The starting design is an 89-residue helical minibinder, modelled with its second and third helices lying against a mostly helical face of the target. That target is a histone deacetylase interacting domain-containing protein from Agaricaceae, possibly just one domain of it.

Target sequence: MLMNAPHPSNTLTAADPIKRAYEYLNQVRAQLLNNREVYDRFLEVMGRFKEQSLERLEVMERVAELFAGHHQLLSGFNQFLPKGYRLEPSDDPSHLNHVVIITPEGRRESQN

Starting design: MSEERRRRIAERVLERMREAGYEVSDDDIELAFAVLDWAAAQLGEGDDISEELIEAFVEVMREKGRDDEAARKMYGIAAIILDERRKEA

Predicted starting complex, target first:
């Protein structure tokens, strides 16, 4: 089509996923610098999801617990969830560190 | 990529980065592999990290490393991961 369109960095179709992963994971590491155990547990959860030993809802519940009170990390995690799935911090003053877990079937508050 | 293979590559990365004069930690190498795992999952790839994915990681970090020292260190780590992966093939 366009004469120059073509040359391809088609071998680099992975560039956007790499860039998004680096930016987010580096942010997680930096913001949890004084909470290394939480960072390590987050990486473990994602590794188990990759190995299919955790289901998506279980991952969301664990991430909600780990990142309670870390609104930027919760928001950033959503970029990796399929449509209809989202984590949001609670805006209920009586549940300041709770996270709302949203799925296509509805929403509920993580207290665990 | 198996945990044992990753450990062998990690040891080589530490050695070669330090020979080149960089301060590098296990935490830096752990981040590199997490990036690869996460990107592989987004692309629907299986458990194996492809050479093409590692090549993409090298290129992304090369560009980011032009203006960012942490990214430049990650570029070095990614390049050595690729080199060590190729030696084991």
């Amino acid at each position: 089509m366009l004469m120059n369109a073509p040359h391809p960095s088609n071998t680099l179709t992975a560039a956007d996923p790499i860039k998004r992963a680096y930016e987010y994971l580096n942010q997680v590491r930096a913001q949890l610098l004084n909470n290394r155990e939480v960072y390590d547990r987050f990486l473990e959860v994602m590794g188990r999801f990759k190995e299919q030993s955790l289901e998506r809802l279980e991952v969301m519940e664990r991430v909600a617990e780990l990142f309670a009170g870390h609104h930027q990390l919760l928001s950033g995690f959503n970029q990796f969830l399929p449509k209809g799935y989202r984590l949001e911090p609670s805006d209920d003053p009586s549940h300041l560190n709770h996270v709302v877990i949203i799925t296509p079937e509805g929403r509920r508050e993580s207290q665990n | 990529m198996s945990e044992e293979r990753r450990r062998r590559i990690a040891e080589r990365v530490l050695e070669r980065m330090r020979e080149a004069g960089y301060e590098v930690s296990d935490d830096d190498i752990e981040l590199a592999f997490a990036v690869l795992d996460w990107a592989a999952a987004q692309l629907g790839e299986g458990d194996d990290i492809s050479e093409e994915l590692i090549e993409a990681f090298v290129e992304v970090m090369r560009e980011k490393g032009r203006d960012d020292e942490a990214a430049r260190k990650m570029y070095g780590i990614a390049a050595i991961i690729l080199d060590e992966r190729r030696k084991e093939a």

The binder's Trp38 sits among target Ala21, Tyr24, Leu25, Phe42, Met46, Phe77 and Phe80. Binder Val35, Ala39, Leu53, Phe57 and Val60 gather around target Ile18, and salt bridges reach target Glu23, Arg29 and Arg36.

All structures and binding outcomes here are computer predictions, not measurements. Each round edits the binder, starting from the reference, the best design so far.

## Round 1: Glu30, Leu43, Phe57

Glu30 lies near target Asp40, Leu43 touches target Ala14 and Pro17, and Phe57 covers target Ile18. What follows from Glu30 to Lys, Leu43 to Thr and Phe57 to Glu?

Prediction: The variant scores below the reference. The binder shifts, Thr43 has no steady partner, and Lys30 and Glu57 meet like charges at target Arg36 and Asp16. Repulsion and weaker nonpolar packing probably outweigh Glu57's new hydrogen bonds to the target backbone.

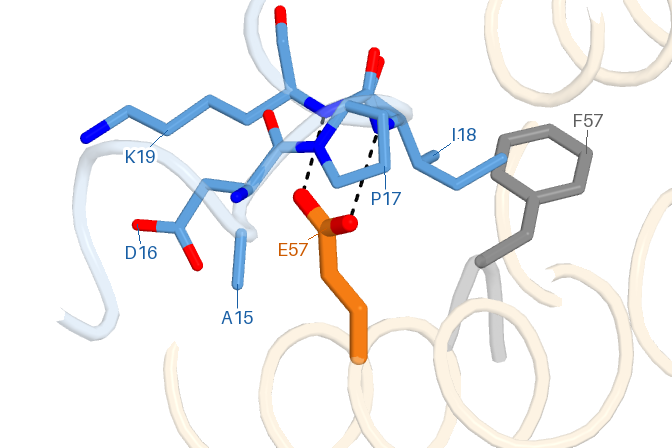
Phe57 to Glu is shown by target Asp16 and Ile18, with the old side chain gray, the new one orange and target residues blue. The close-ups each come from a single predicted structure, whose polar contacts are dashed; the text follows the consensus of the predictions, so the two can differ.

## Round 2: Glu30, Asp47, Phe57

Asp47 grazes target Lys50, while Glu30 and Phe57 sit as before. How about Glu30 to Ala, Asp47 to Glu and Phe57 to Arg?

Prediction: These edits are expected to reduce affinity sharply. In a shifted pose, Arg57 pairs with target Asp16, while Ala30 and Glu47 make no lasting contact. A salt bridge seems poor compensation for the ring on target Ile18.

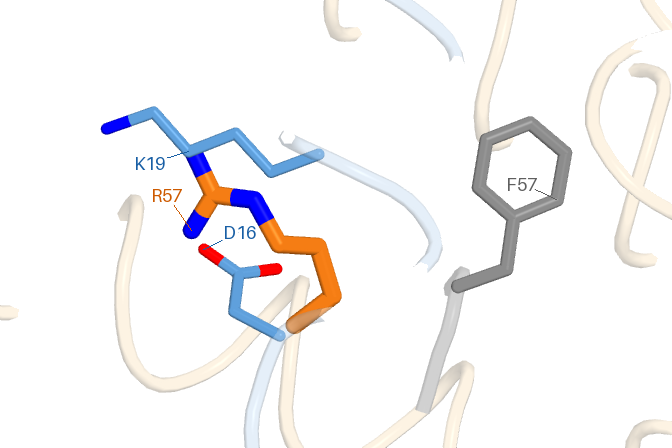
Phe57 to Arg appears beside target Asp16 and Lys19.

## Round 3: Ala39, Val60, Lys64

Ala39 touches target Pro17 and Ile18; Val60, target Ala15, Ile18 and Lys19; and Lys64, target Tyr22 and Glu23. What do Ala39 to Phe, Val60 to Glu and Lys64 to Asp do?

Prediction: The calculation strongly disfavors them. The pose moves, and although Phe39 keeps alanine's partners, Glu60 holds only target Ala15. Asp64 pairs with target Lys19 but faces acidic Glu23. Crowding, lost packing and repulsion may all contribute.

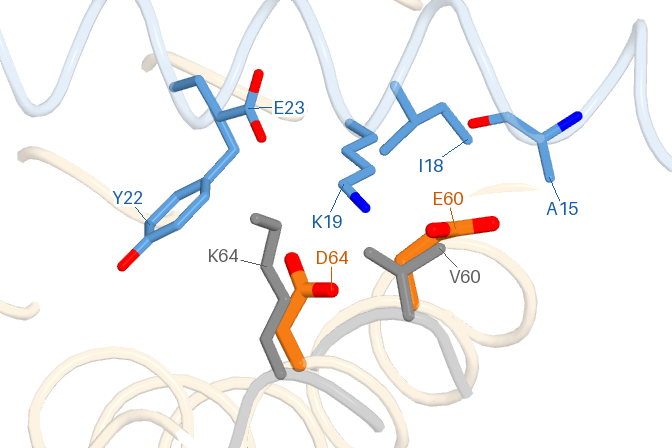
Val60 to Glu and Lys64 to Asp are drawn with target Ala15, Lys19 and Glu23.

## Round 4: Glu30, Gln42, Ala71

Glu30 neighbors target Asp40, Gln42 rests on target Pro17 and Phe80, and Ala71 just reaches target Tyr22. How do Glu30 to Ile, Gln42 to Val and Ala71 to Leu fare?

Prediction: The set is computed to be unfavorable. Leu71 meets target Tyr22, but Ile30 only brushes target Leu43, and Val42 loses target Phe80, perhaps the more valuable contact.

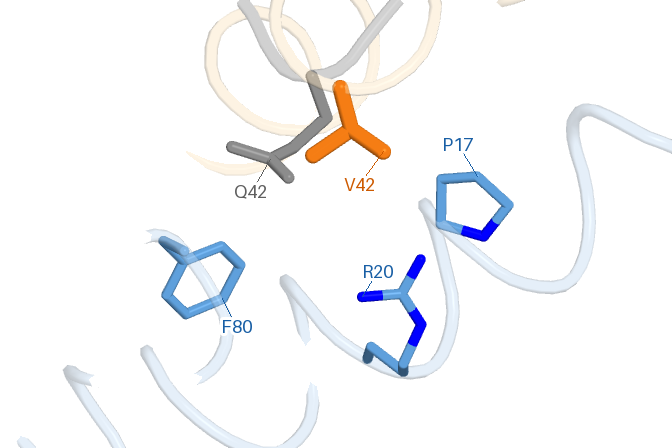
Gln42 to Val is shown with target Pro17, Arg20 and Phe80.

## Round 5: Val35, Glu59

Val35 nestles among target Ile18, Ala21 and Tyr22, whereas Glu59 has no steady partner. What comes of Val35 to Phe and Glu59 to Phe?

Prediction: The pair scores far below the reference, and the binder cannot be placed reliably. A ring may overfill valine's space, but there are no dependable contacts to check.

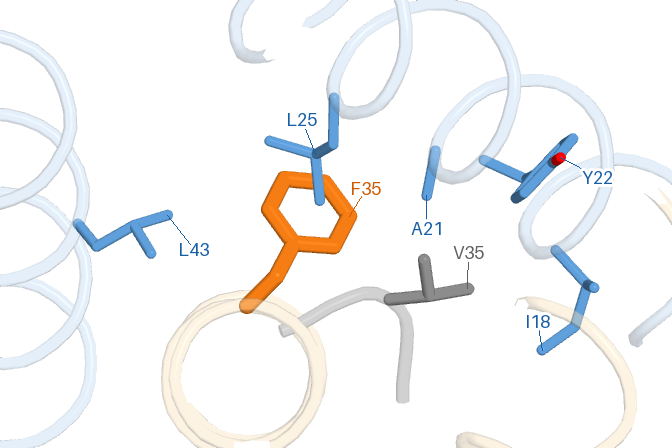
Val35 to Phe is overlaid on the reference pose near target Ile18, Ala21 and Tyr22.

## Round 6: Met61, Ala71

Met61 lies against target Tyr22, which Ala71 grazes. What about Met61 to Arg with Ala71 to Met?

Prediction: Affinity is expected to fall steeply, and no trustworthy pose emerges. Forcing a charge into nonpolar packing is one possible cause.

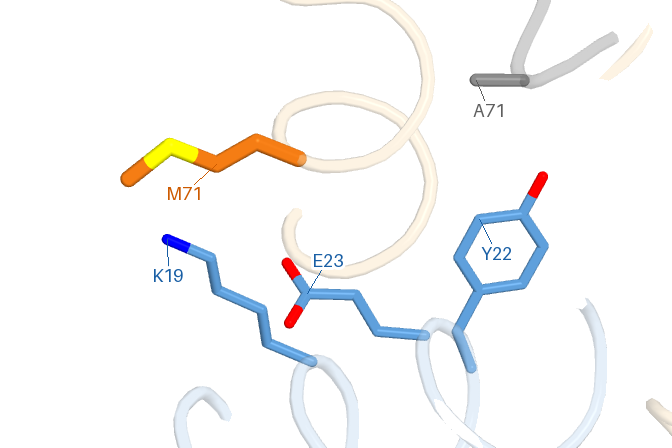
Ala71 to Met is overlaid on the reference pose near target Tyr22.

## Round 7: Ala34, Trp38

Ala34 hardly reaches target Leu25 and Leu43, and Trp38 occupies the target's aromatic pocket. What happens with Ala34 to Leu and Trp38 to Phe?

Prediction: The pair is expected to enhance affinity, and both edits enter the reference. Leu34 contacts target Leu25 and Met46, as does Phe38, which also retains target Phe77 and Phe80. A smaller ring with a larger neighbor may fit this surface better, though neither edit can be credited alone.

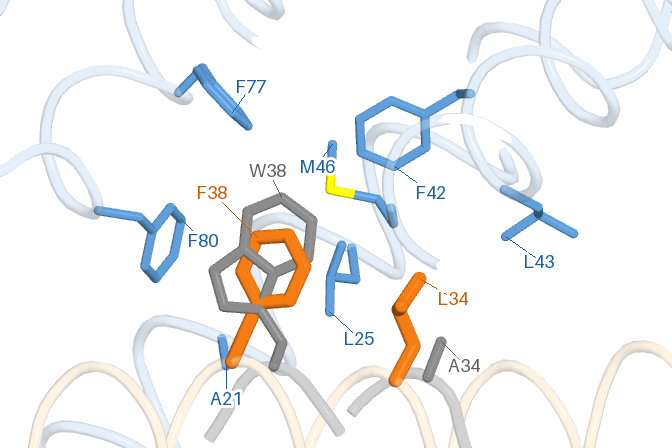
Trp38 to Phe and Ala34 to Leu appear among target Leu25, Met46, Phe77 and Phe80.

## Round 8: Ala41, Gln42, Asp47

Ala41 lacks a steady partner, and Asp47 skims target Lys50. Gln42 touches target Pro17 and Phe80, hydrogen bonding to target Arg20 and the Pro17 backbone. Where do Ala41 to Leu, Gln42 to Ala and Asp47 to Phe lead?

Prediction: The calculation favors them, and all three join the reference. Leu41 and Phe47 both reach target Phe49, Phe47 also lies along target Lys50, and Ala42 keeps target Phe80. Binder Phe38 adds target Tyr24 and Phe42. The broader nonpolar contact plausibly repays the lost hydrogen bonds.

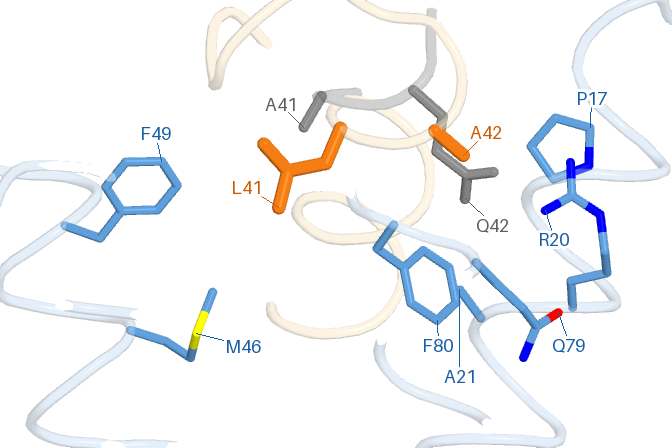
Gln42 to Ala and Ala41 to Leu are drawn with target Arg20, Phe49 and Phe80.

## Round 9: Leu31, Lys64

Leu31 contacts target Leu25 and Arg29, while Lys64 touches target Tyr22 and pairs with target Glu23. What results from Leu31 to Phe and Lys64 to Glu?

Prediction: The variant scores about level with the reference, which stays. Phe31 adds target Tyr22 and Asn26, while Glu64 trades the salt bridge for a like-charge encounter. The effects may cancel.

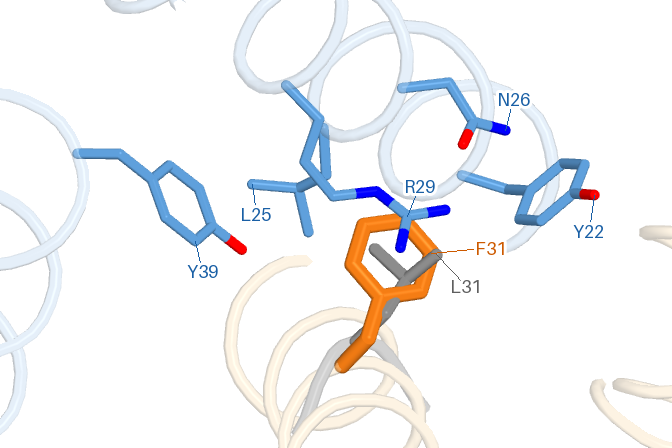
Leu31 to Phe is shown with target Tyr22, Leu25, Asn26 and Arg29.

## Round 10: Phe47, Glu52

Phe47 covers target Phe49 and Lys50, and Glu52 has no regular contact. How do Phe47 to Ala and Glu52 to Pro compare?

Prediction: They are computed to be highly unfavorable. Pro52 finds target Ala14, but Ala47 loses both partners and the binder shifts. Removing the ring is a likely cost, though proline could also disturb the third helix.

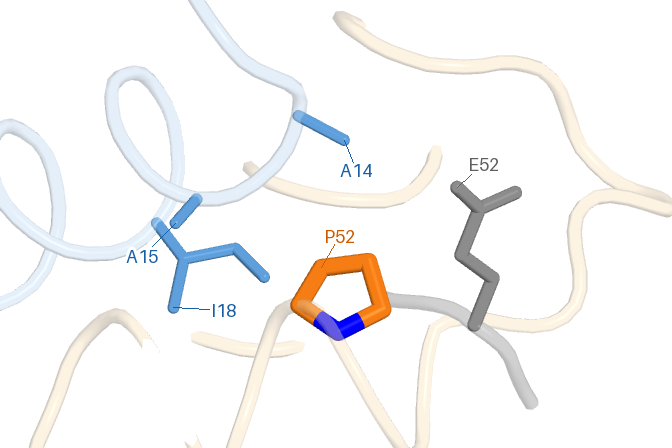
Glu52 to Pro appears near target Ala14, Ala15 and Ile18.

## Round 11: Phe38, Ala42, Phe47

Phe38 fills the pocket, Ala42 touches target Phe80, and Phe47 meets target Phe49 and Lys50. What if the starting residues return, through Phe38 to Trp, Ala42 to Gln and Phe47 to Asp?

Prediction: This scores far below the reference. Trp38 keeps the same pocket partners and Gln42 recovers its hydrogen bonds, but Asp47 leaves the target. That again suggests the loop's ring matters, without isolating it.

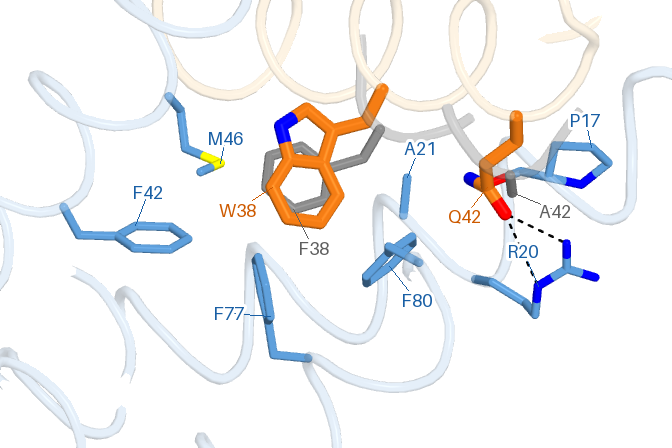
Phe38 to Trp and Ala42 to Gln are shown with target Pro17, Arg20, Met46 and Phe80.

## Round 12: Glu3, Phe38

Glu3 forms a salt bridge with target Lys50, and Phe38 sits among the pocket's rings. What is the effect of Glu3 to Gln and Phe38 to Val?

Prediction: The edits are expected to reduce affinity greatly. Val38 gains target Ala21 but misses target Tyr24, Phe42 and Phe77, so it probably underfills the pocket. Gln3 touches target Glu51, and target Lys50 loses its bridges to binder positions 3 and 37.

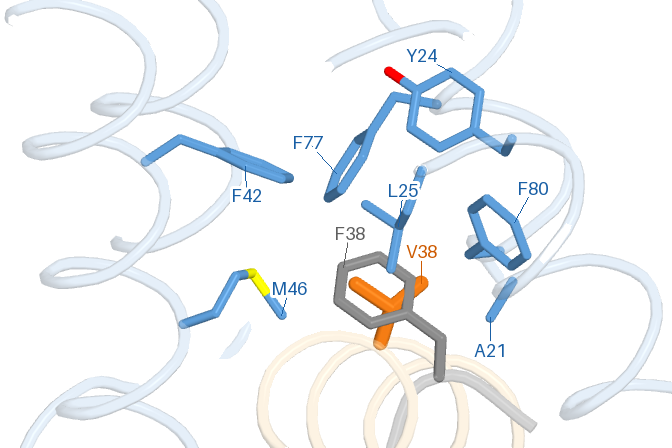
Phe38 to Val is drawn among target Tyr24, Phe42, Phe77 and Phe80.

## Round 13: Asp37, Ala39, Ala42

Asp37 pairs with target Lys50, Ala39 abuts target Pro17 and Ile18, and Ala42 meets target Phe80. What do Asp37 to Tyr, Ala39 to Tyr and Ala42 to Ser bring?

Prediction: They are heavily disfavored by the calculation. Each keeps its neighbors, but the salt bridge disappears and binder Val35 leaves target Ile18. Bulky Tyr39 may wedge the helices apart.

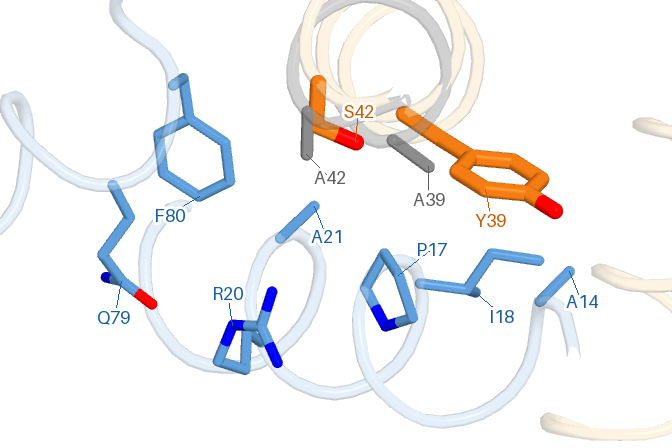
Ala39 to Tyr and Ala42 to Ser appear with target Pro17, Ile18 and Phe80.

## Round 14: Asp27, Glu59

Asp27 bridges to target Arg36, while Glu59 holds nothing steadily. How does the design take Asp27 to Asn and Glu59 to Pro?

Prediction: It scores far below the reference, with no reliable placement. Asparagine cannot form the salt bridge and proline may break the third helix, but both explanations rest on chemistry alone.

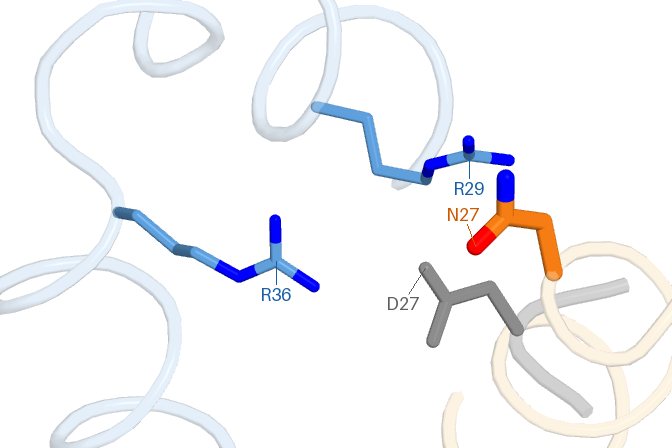
Asp27 to Asn is shown with target Arg29 and Arg36.

## Round 15: Glu30, Leu53

Glu30 now rests on target Leu43, and Leu53 on target Ile18. What follows Glu30 to Thr and Leu53 to Phe?

Prediction: Computed affinity is essentially unchanged, and the reference stands. Thr30 keeps its partner, while Phe53 contacts target Ala14 instead. Some packing is lost elsewhere, so the contacts do not fully explain the tie.

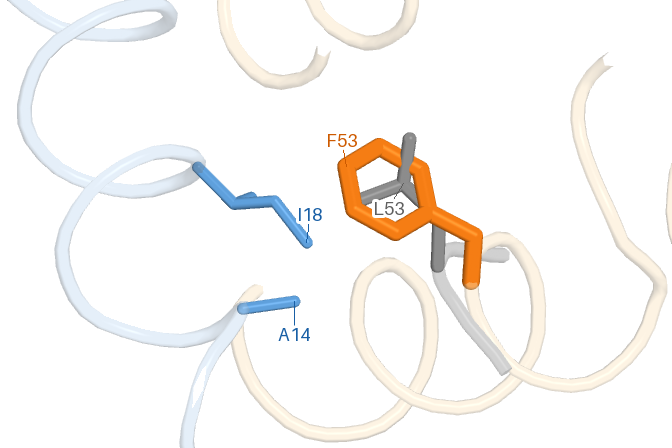
Leu53 to Phe is drawn beside target Ala14 and Ile18.

## Round 16: Phe38, Met61, Lys64

Phe38 holds the pocket, Met61 and Lys64 touch target Tyr22, and Lys64 also bridges to target Glu23. What about Phe38 to Trp, Met61 to Ala and Lys64 to Pro?

Prediction: The combination is computed to be very unfavorable. Ala61 and Pro64 lose contact, the pose changes, and Trp38 retains only target Met46, Phe77 and Phe80. The third helix has probably lost an anchor.

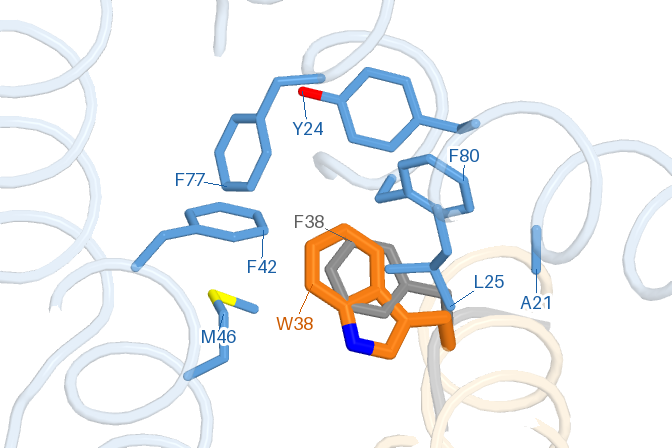
Phe38 to Trp appears among target Leu25, Met46, Phe77 and Phe80.

## Round 17: Val35, Asp37, Glu52

Val35 touches target Ile18, Ala21, Tyr22 and Leu25, Asp37 pairs with target Lys50, and Glu52 has no fixed partner. How do Val35 to Leu, Asp37 to Gln and Glu52 to Thr fare?

Prediction: A large drop in affinity is expected. Leu35 and Gln37 keep their neighbors and Thr52 reaches target Asn10, but binder positions 37 and 64 lose their salt bridges. Those losses, perhaps with crowding by leucine, may be responsible.

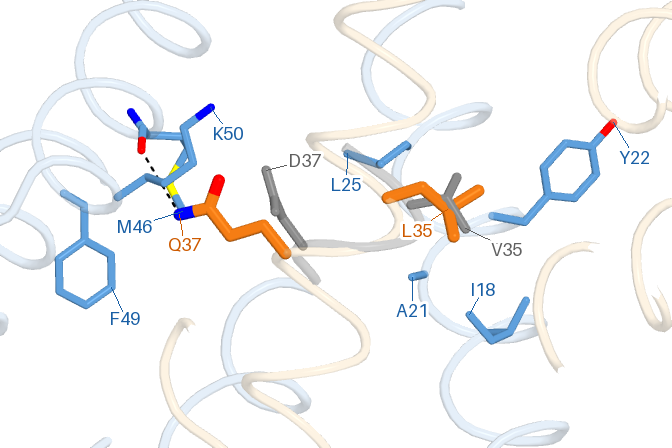
Val35 to Leu and Asp37 to Gln are shown with target Ile18, Tyr22 and Lys50.

## Round 18: Glu30, Ala39, Glu59

Glu30 touches target Leu43, Ala39 meets target Pro17 and Ile18, and Glu59 lacks lasting contact. What comes of Glu30 to Ser, Ala39 to Val and Glu59 to Thr?

Prediction: The variant scores below the reference. Ser30 disengages, Thr59 finds target Thr11, and Val39 keeps alanine's partners. Nearby, binder Val35, Ala42 and Leu43 each lose contacts, suggesting that even valine props the helix away.

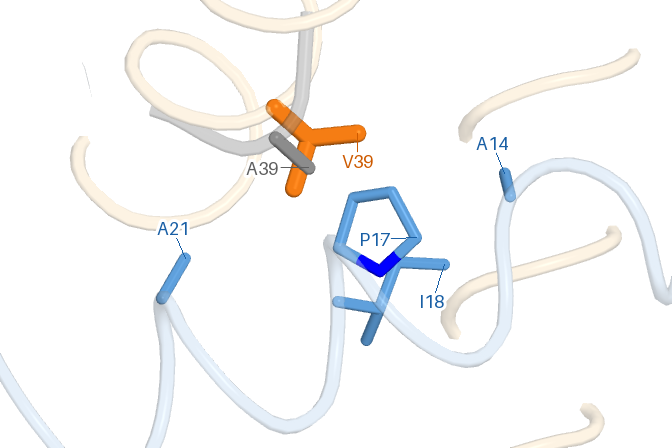
Ala39 to Val is drawn with target Pro17, Ile18 and Ala21.

## Round 19: Arg6, Leu31, Ala39

Arg6 lies near the like charge of target Lys50, Leu31 touches target Leu25 and Arg29, and Ala39 sits as before. What happens with Arg6 to Asp, Leu31 to Phe and Ala39 to Val?

Prediction: The calculation strongly disfavors the set. Asp6 pairs with target Lys50 and Phe31 adds target Tyr22 and Asn26, but Val39 loses target Pro17, and binder Glu3 and Asp27 lose their bridges. Bulk at position 39 is again suspect, though such mixed changes leave the cause uncertain.

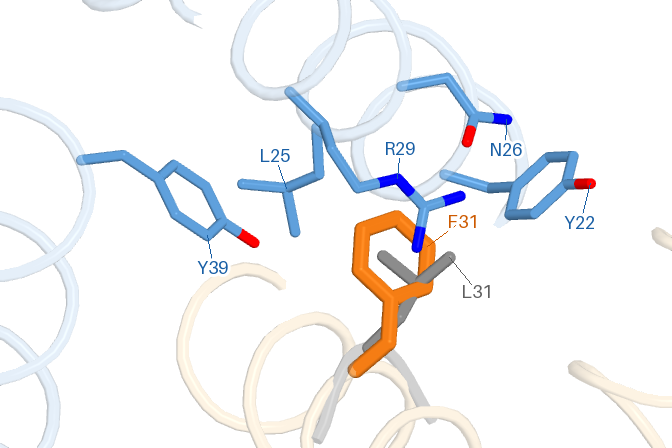
Leu31 to Phe appears with target Tyr22, Asn26 and Arg29.

## The resulting design

The best design comes from round 8 and scores far above the start, with a confidently predicted interface. It carries Ala34 to Leu, Trp38 to Phe, Ala41 to Leu, Gln42 to Ala and Asp47 to Phe.

Final sequence: MSEERRRRIAERVLERMREAGYEVSDDDIELAFLVLDFAALALGEGFDISEELIEAFVEVMREKGRDDEAARKMYGIAAIILDERRKEA

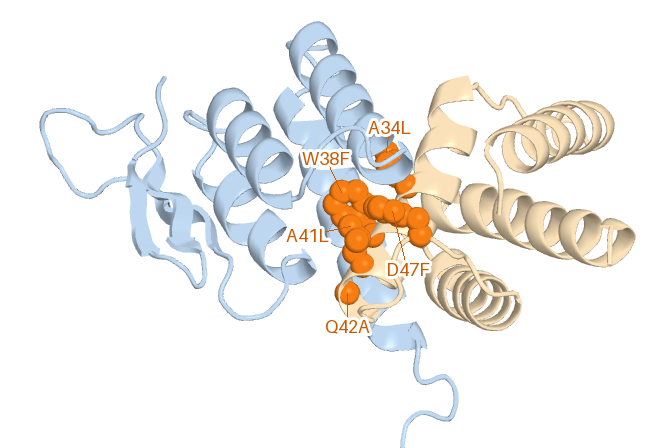
The whole complex shows the target in pale blue and the binder in pale orange, with side chains changed from the start as orange spheres.

## What does this target want?

The predictions favor broad nonpolar contact along the binder's second helix: Phe38 in the pocket of target Tyr24, Leu25, Phe42, Met46, Phe77 and Phe80, Leu34 on target Leu43, and Leu41 joining the loop's Phe47 on target Phe49. Alongside these, they favor compact Val35, Ala39 and Ala42.

From the third helix, they favor nonpolar Phe57 and Val60 on target Ile18, and Met61 on target Tyr22. The preferred charges are complementary: binder Glu3 and Asp37 for target Lys50, Asp27 for target Arg36, and Lys64 for target Glu23.

Since edits come in groups, lessons about single positions remain inferences. The disfavored designs suggest avoiding extra bulk at binder positions 35 and 39, losing the rings at 38 and 47, charges at 57, 60 and 61, and proline in the third helix.